# Designing a minibinder against an ArsR family regulator

The binder covers a largely hydrophobic, mostly helical surface on an ArsR family transcriptional regulator from Desulfobotulus, formed by the start of the chain and a later helix. All structures and binding outcomes here come from computation, and none has been measured.

Target sequence: MEKLLAITKALSDANRLRVLMALTERPHLCACHLTEMLGVTGATVSRHMGLLRQAGLVDARKCGKWTHYTLCTGNLKTDTILSWMQVHMPENEVIRADREFIRNRVPEKMACEEGVCASF

The starting design, a 67-residue minibinder: DDEIIEVYPIFGNGEPEEFSLSSLKRFEVLAAFPDEDDSYLVFLEDKEGNLYVVVVNEEILERIKNR

Computed backbone of the complex, before any changes:
Amino acid sequence: MEKLLAITKALSDANRLRVLMALTERPHLCACHLTEMLGVTGATVSRHMGLLRQAGLVDARKCGKWTHYTLCTGNLKTDTILSWMQVHMPENEVIRADREFIRNRVPEKMACEEGVCASF
Amino acid sequence: DDEIIEVYPIFGNGEPEEFSLSSLKRFEVLAAFPDEDDSYLVFLEDKEGNLYVVVVNEEILERIKNR
């Protein structure tokens, strides 16, 4: 019950949902991509990512001076939920625009290397 | 039904909405994901296409599905 409630609350904010759907488009996003995509401050992105990490939906990794975010994998329950969302979540205009933004700004094979975020 | 259930709009602002069980019976259950304690995370769609997520136990889920 408690784990699912945390996931439910994490999913009930439009910006957090946008982040999760963007992470299905690219396996690694840095804070700068998310700040630009969402049009919010870095502090706001940090708060959202903290809630997603607490729900077990995303991981954070330092890559030089940048923080990179990925979807958590290896938990069957969250993997199944996220997979279902990737296929069945309706693609509204905002999600389409976010995905197009990410596709244009973030390489498909982004490695955890210094300076990766700065050129996008 | 007389039970009130908190349900979260997916494209919302983090605030739950309250629906009676009889109201939820009119929603479509799109998916239900179990946890170890017989609770379920359930995606619901109303007749207007609005999406919601809720955590309920097996009893409530079956009552929603059985109209």
């Amino acid at each position: 019950m408690e784990k699912l409630l945390a996931i439910t609350k994490a999913l009930s904010d439009a910006n957090r949902l946008r982040v999760l759907m963007a992470l299905t488009e690219r396996p690694h996003l840095c804070a700068c991509h998310l700040t630009e995509m969402l049009g919010v401050t870095g502090a706001t992105v940090s708060r959202h990512m903290g809630l997603l990490r607490q729900a077990g939906l995303v991981d954070a990794r330092k890559c030089g001076k940048w923080t990179h975010y990925t979807l958590c994998t290896g938990n069957l329950k969250t993997d199944t939920i996220l997979s279902w969302m990737q296929v069945h979540m309706p693609e509204n205009e905002v999600i389409r625009a976010d995905r197009e933004f990410i596709r244009n700004r973030v390489p498909e094979k982004m490695a955890c290397e210094e300076g990766v975020c700065a050129s996008f | 039904d007389d039970e009130i259930i908190e349900v979260y709009p997916i494209f919302g602002n983090g605030e739950p909405e309250e629906f009676s069980l009889s109201s939820l019976k009119r929603f479509e259950v799109l998916a239900a994901f179990p946890d170890e304690d017989d609770s379920y995370l359930v995606f619901l769609e109303d007749k207007e296409g609005n999406l919601y997520v809720v955590v309920v136990n097996e009893e409530i889920l079956e009552r929603i599905k059985n109209r």

The binder lays its strands across target Met1, Leu4, Thr8, Ile81 and Trp84, while a loop runs beside target Ser12 and Ala14. Mutations always refer to the binder, and each trial is compared with the current lead, initially the starting design.

## The loop and the central strands

Trial 1. What does F11G/L30Q do?

Result: The pair is expected to enhance affinity greatly and becomes the current lead. Binder Phe11 lay against target Leu17 and Ile95; Gly11 instead makes a backbone hydrogen bond with target Leu11, and binder Gly12 adds one with target Ser12. Glycine's flexibility may let the loop settle closer. Binder Gln30 still touches target Trp84, and its share of the gain is unknown.

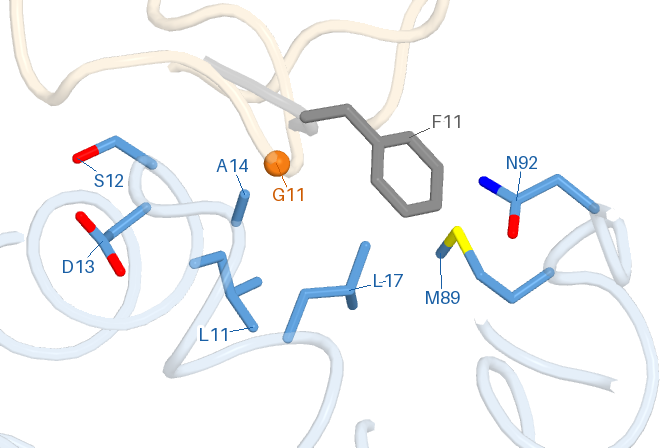
F11G near target Leu11, Ser12 and Leu17, with the old side chain gray, the new one orange and target residues blue. Only one of the repeated predictions is pictured each time, with dashes for its possible hydrogen bonds; only those that persist from model to model count as bonds in the text.

Trial 2. How does F43I/V54T fare?

Result: It is predicted to be harmful. Binder Phe43 reaches target Leu11, Ile81, Trp84 and Met85, whereas isoleucine keeps only Trp84, probably underfilling this hydrophobic patch. Binder position 54 grazes target Thr8 either way.

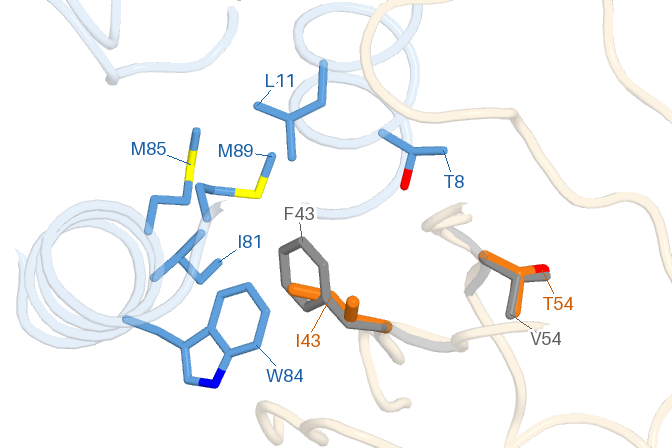
F43I/V54T with target Thr8, Leu11, Ile81, Trp84 and Met85.

Trial 3. What follows from A31V/F33L/D37W?

Result: The set is predicted to be severely damaging, and no reliable binding pose emerges. In the current lead, binder Ala31 and Phe33 both meet target Trp84, and binder Asp37 hydrogen-bonds to the backbone of target Met1. Any of these changes could be responsible.

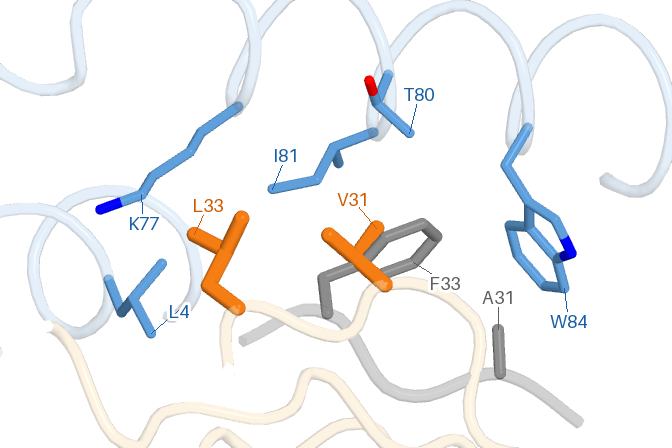
F33L and A31V overlaid on the current lead's pose, beside target Thr80, Ile81 and Trp84.

Trial 4. What is the effect of A31G/L41V/F43L?

Result: Affinity is expected to fall sharply, with the binder's placement uncertain. Binder Ala31 covered target Trp84, binder Leu41 covered target Leu4, Ile7 and Thr8, and binder Phe43 filled the adjoining patch. Shrinking them together probably hollows out the interface.

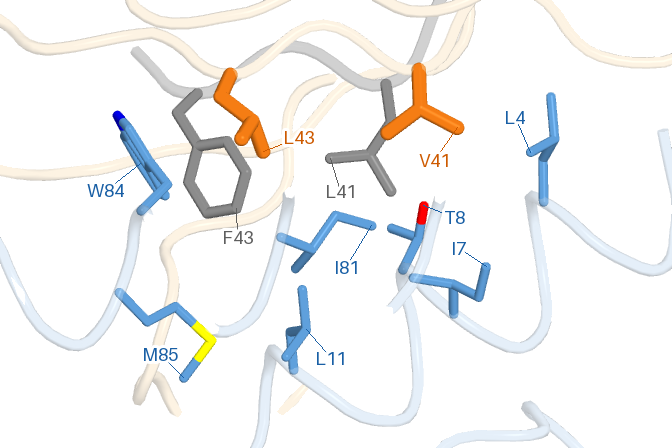
F43L and L41V with target Leu4, Ile7, Leu11 and Trp84.

## Around the start of the target chain

Trial 5. How does Q30M/V55I compare?

Result: It is inferior by the score. Binder Met30 stays on target Trp84, and binder Ile55 extends from target Leu4 and Leu5 to Met1 and Thr8. Binder Asp37, however, loses its hydrogen bond to target Met1, so the extra bulk may displace the chain's end.

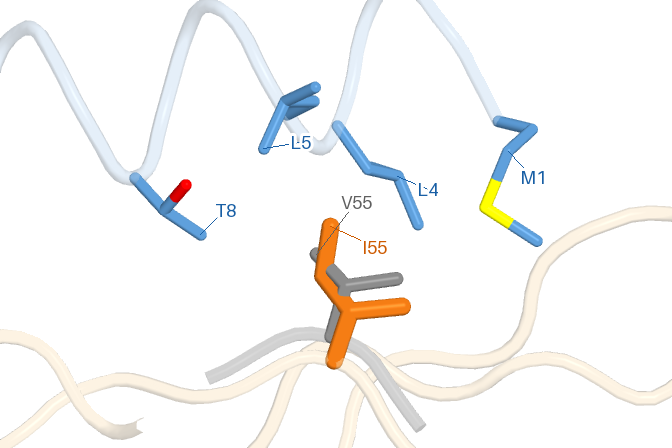
V55I among target Met1, Leu4, Leu5 and Thr8.

Trial 6. What happens with D35V/Y40V/V55T?

Result: The combination is predicted to be strongly deleterious. Binder Val35 forms a backbone hydrogen bond to target Lys77 but lacks aspartate's salt bridge to that lysine and its bond to target Met1. Binder Thr55 trades packing on target Leu5 for a hydrogen bond to target Thr8, and binder position 40 loses its faint touch on target Leu4. The new bonds apparently cannot offset the losses.

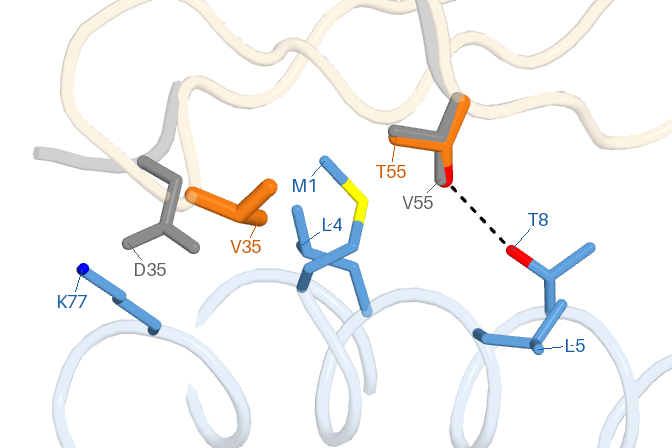
D35V and V55T near target Met1, Leu5, Thr8 and Lys77.

Trial 7. Where does A31G/D35I lead?

Result: It is predicted to be very harmful, leaving no dependable pose. Isoleucine cannot reproduce the polar links from binder Asp35 to target Met1 and Lys77. Glycine at binder position 31 removes the side chain facing target Trp84 and may also loosen the strand.

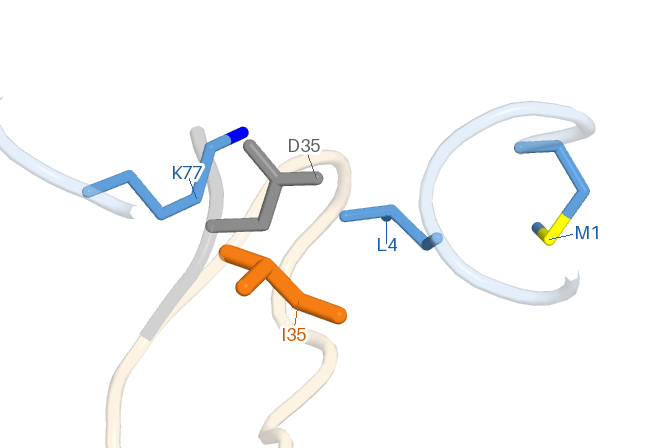
D35I beside target Met1, Leu4 and Lys77.

Trial 8. What comes of G12L/D35V/L51V?

Result: A large loss of affinity is expected, and the complex cannot be modelled with confidence. Binder Asp35 is again replaced, binder Leu51 shrinks where it met target Met89 and Pro90, and leucine may strain the loop where binder Gly12 bonded to target Ser12 and Ala14. These effects cannot be separated.

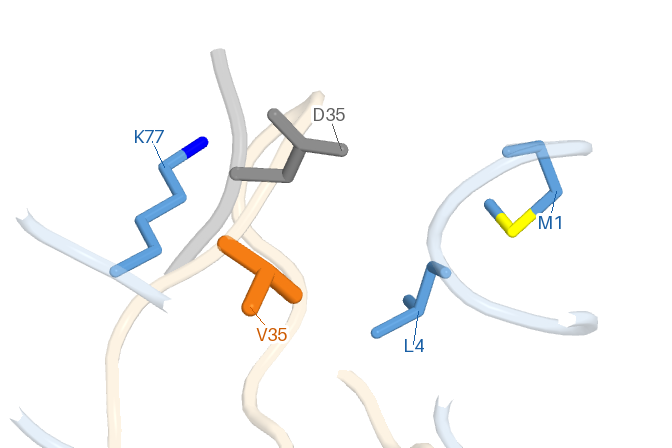
D35V with target Met1, Leu4 and Lys77.

## The loop and the Trp84 end of the site

Trial 9. What does G11R/Y40I change?

Result: The pair is predicted to be damaging. Binder Arg11 reaches target Leu17 and hydrogen-bonds to the backbone of target Pro90, but the loop's backbone bonds to target Leu11 and, from binder Gly12, to target Ser12 disappear. Close backbone pairing may matter more than reach. Binder position 40 still only brushes target Leu4.

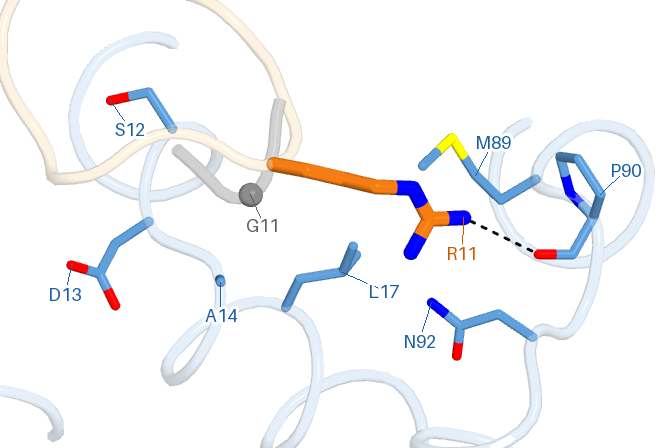
G11R near target Ser12, Leu17 and Pro90.

Trial 10. How does A31L/D38G/L51F perform?

Result: It is predicted to be beneficial and becomes the current lead. Binder Leu51 touched target Met89 and Pro90; Phe51 contacts target Trp84, His88 and Met89. Binder Leu31 offers more side chain to Trp84, which also gains packing from binder Ile10 and a hydrogen bond from binder Gln30, though binder Phe33 slips off it. Binder position 38 makes no lasting contact. Better enclosure of the tryptophan plausibly explains the gain, although no mutation is tested alone.

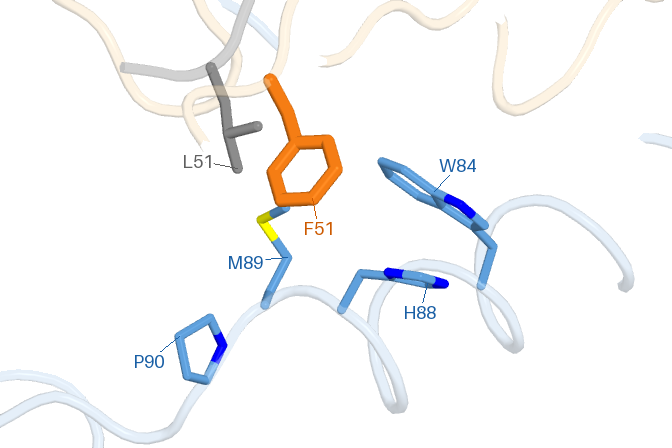
L51F with target Trp84, His88, Met89 and Pro90.

## The rim and the packing within it

Trial 11. What is the outcome of V7A/E36D/V54T?

Result: It is expected to reduce affinity. None of these binder positions steadily touches the target in the current lead. Afterward, binder Thr54 skims target Thr8 and binder Tyr8 loses hold of it. The contacts explain little here.

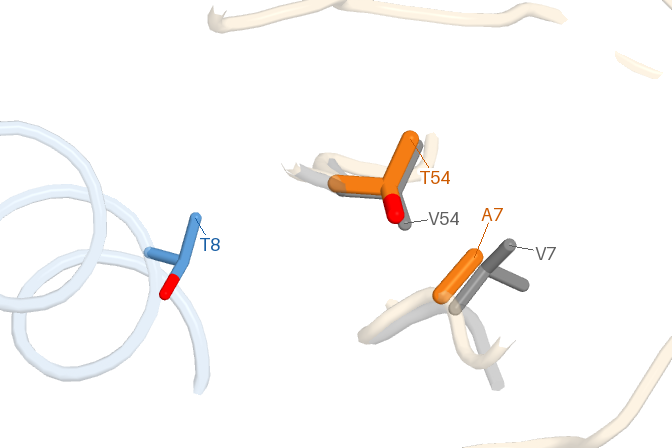
V54T and V7A near target Thr8.

Trial 12. What does G12N/S39V/L41W bring?

Result: The set is predicted to be highly deleterious. Binder Trp41 keeps leucine's contacts with target Leu4 and Ile7 and adds Thr8 and Lys77, but binder position 39 leaves target Met1. The loop's backbone bonds rearrange, with binder Asn12 pairing with target Ser12 instead of Ala14, and binder Gln30 loses its bond to target Trp84. The large ring may push the binder out of position.

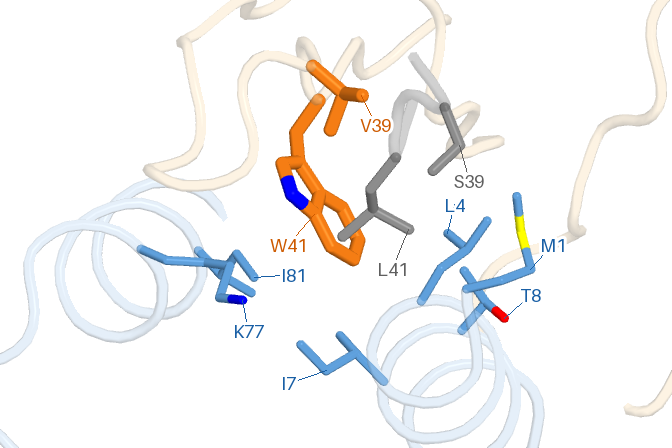
L41W and S39V among target Met1, Leu4, Ile7, Thr8 and Lys77.

Trial 13. How does F33L/E62L rank?

Result: By the score, it is inferior. Binder Leu33 retains target Lys77 and Ile81 but gives up Thr80, which binder Leu31 picks up. Binder Asp35 forms a salt bridge with target Lys77, while binder Gln30 loses its bond to target Trp84. Binder position 62 stays off the interface, so the smaller side chain at 33 is the likelier cause.

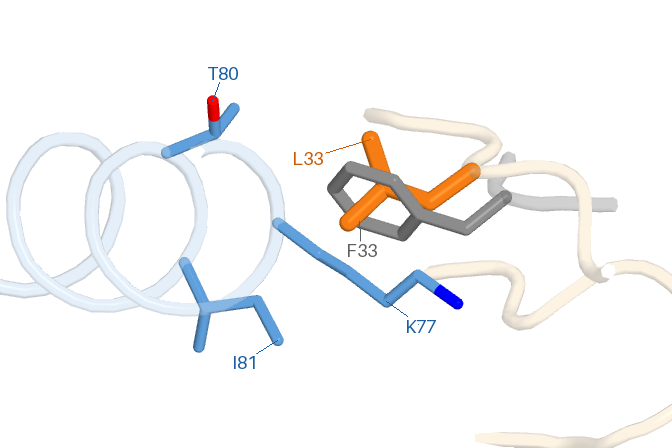
F33L against target Lys77, Thr80 and Ile81.

Trial 14. What happens with Y8E/P9E/I10R?

Result: Predicted affinity drops steeply, and no convincing pose is found. Binder Tyr8 rested on target Thr8 and Ser12, binder Pro9 lightly touched target Leu11 and Ser12, and binder Ile10 lay on target Trp84. Charged replacements are costly to bury and probably suit this surface poorly.

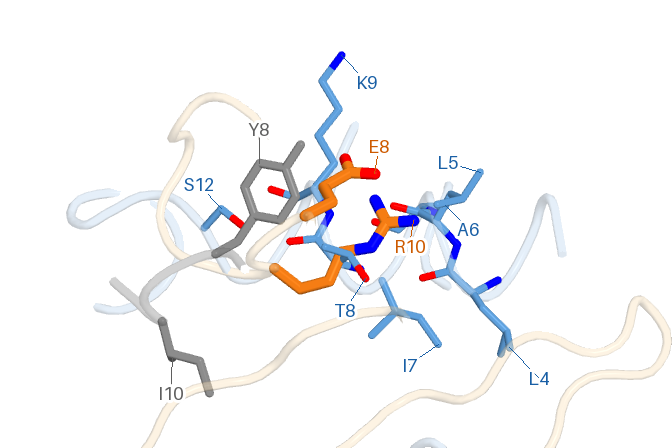
I10R and Y8E overlaid on the current lead's pose, near target Thr8, Lys9 and Ser12.

Trial 15. What is the effect of G11N/V29I/Y40W?

Result: It is predicted to be harmful. Binder Asn11 preserves the backbone bond to target Leu11 and adds contact with target Ala14 and Leu17. Binder position 29 remains clear of the target, and position 40 stays marginal. The contacts do not account for the decline, though the loop may prefer glycine's freedom.

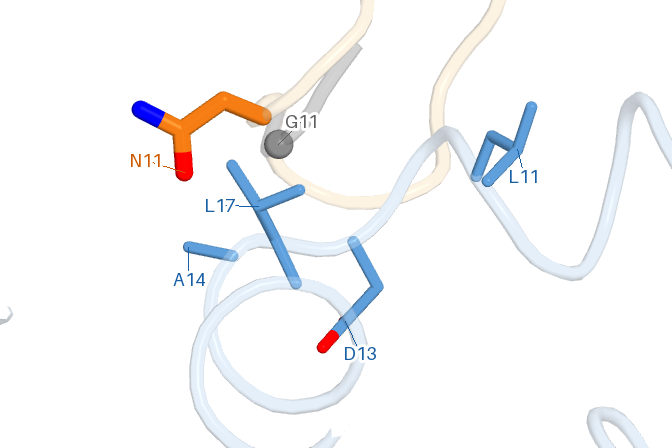
G11N beside target Leu11, Ala14 and Leu17.

Trial 16. How does D35I/L41G fare?

Result: It is expected to reduce affinity markedly and yields no trustworthy pose. Isoleucine lacks the group with which binder Asp35 bonds to the backbone of target Met1, and glycine removes the side chain of binder Leu41 from target Leu4 and Ile7. Together they probably unseat this end of the interface.

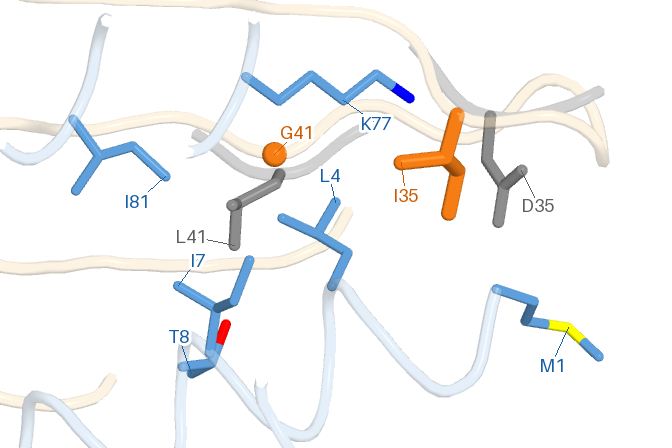
D35I/L41G with target Met1, Leu4, Ile7 and Lys77.

## The whole interface

The best design comes from trial 10 and carries F11G/L30Q/A31L/D38G/L51F. It is far superior to the starting design by the score, and its interface is predicted with confidence.

Final sequence: DDEIIEVYPIGGNGEPEEFSLSSLKRFEVQLAFPDEDGSYLVFLEDKEGNFYVVVVNEEILERIKNR

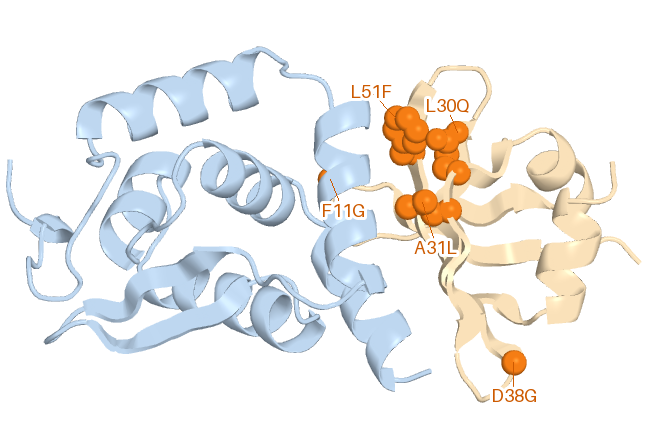
The final complex, with the target pale blue, the binder pale orange and side chains that differ from the start as orange spheres.

Because mutations come in groups, preferences at single positions are inferences. The predictions favor a hydrophobic center on the binder: Phe43 over target Leu11, Ile81 and Trp84, Phe33 over target Thr80 and Ile81, and Ile10, Leu31 and Phe51 around target Trp84, with binder Gln30 supplying a hydrogen bond there.

Near the start of the target chain, they favor medium-sized hydrophobic side chains at binder Leu41 and Val55, and binder Asp35 bonding to the backbone of target Met1. In the loop, they favor binder Gly11 and Gly12, which pair with the target's backbone.

The predictions argue against shrinking binder Phe33 or Phe43, going much smaller or larger at 41, putting valine or isoleucine at 35, adding side chains at 11 or 12, and placing charges across positions 8 to 10. Extra contacts alone do not ensure better predicted binding.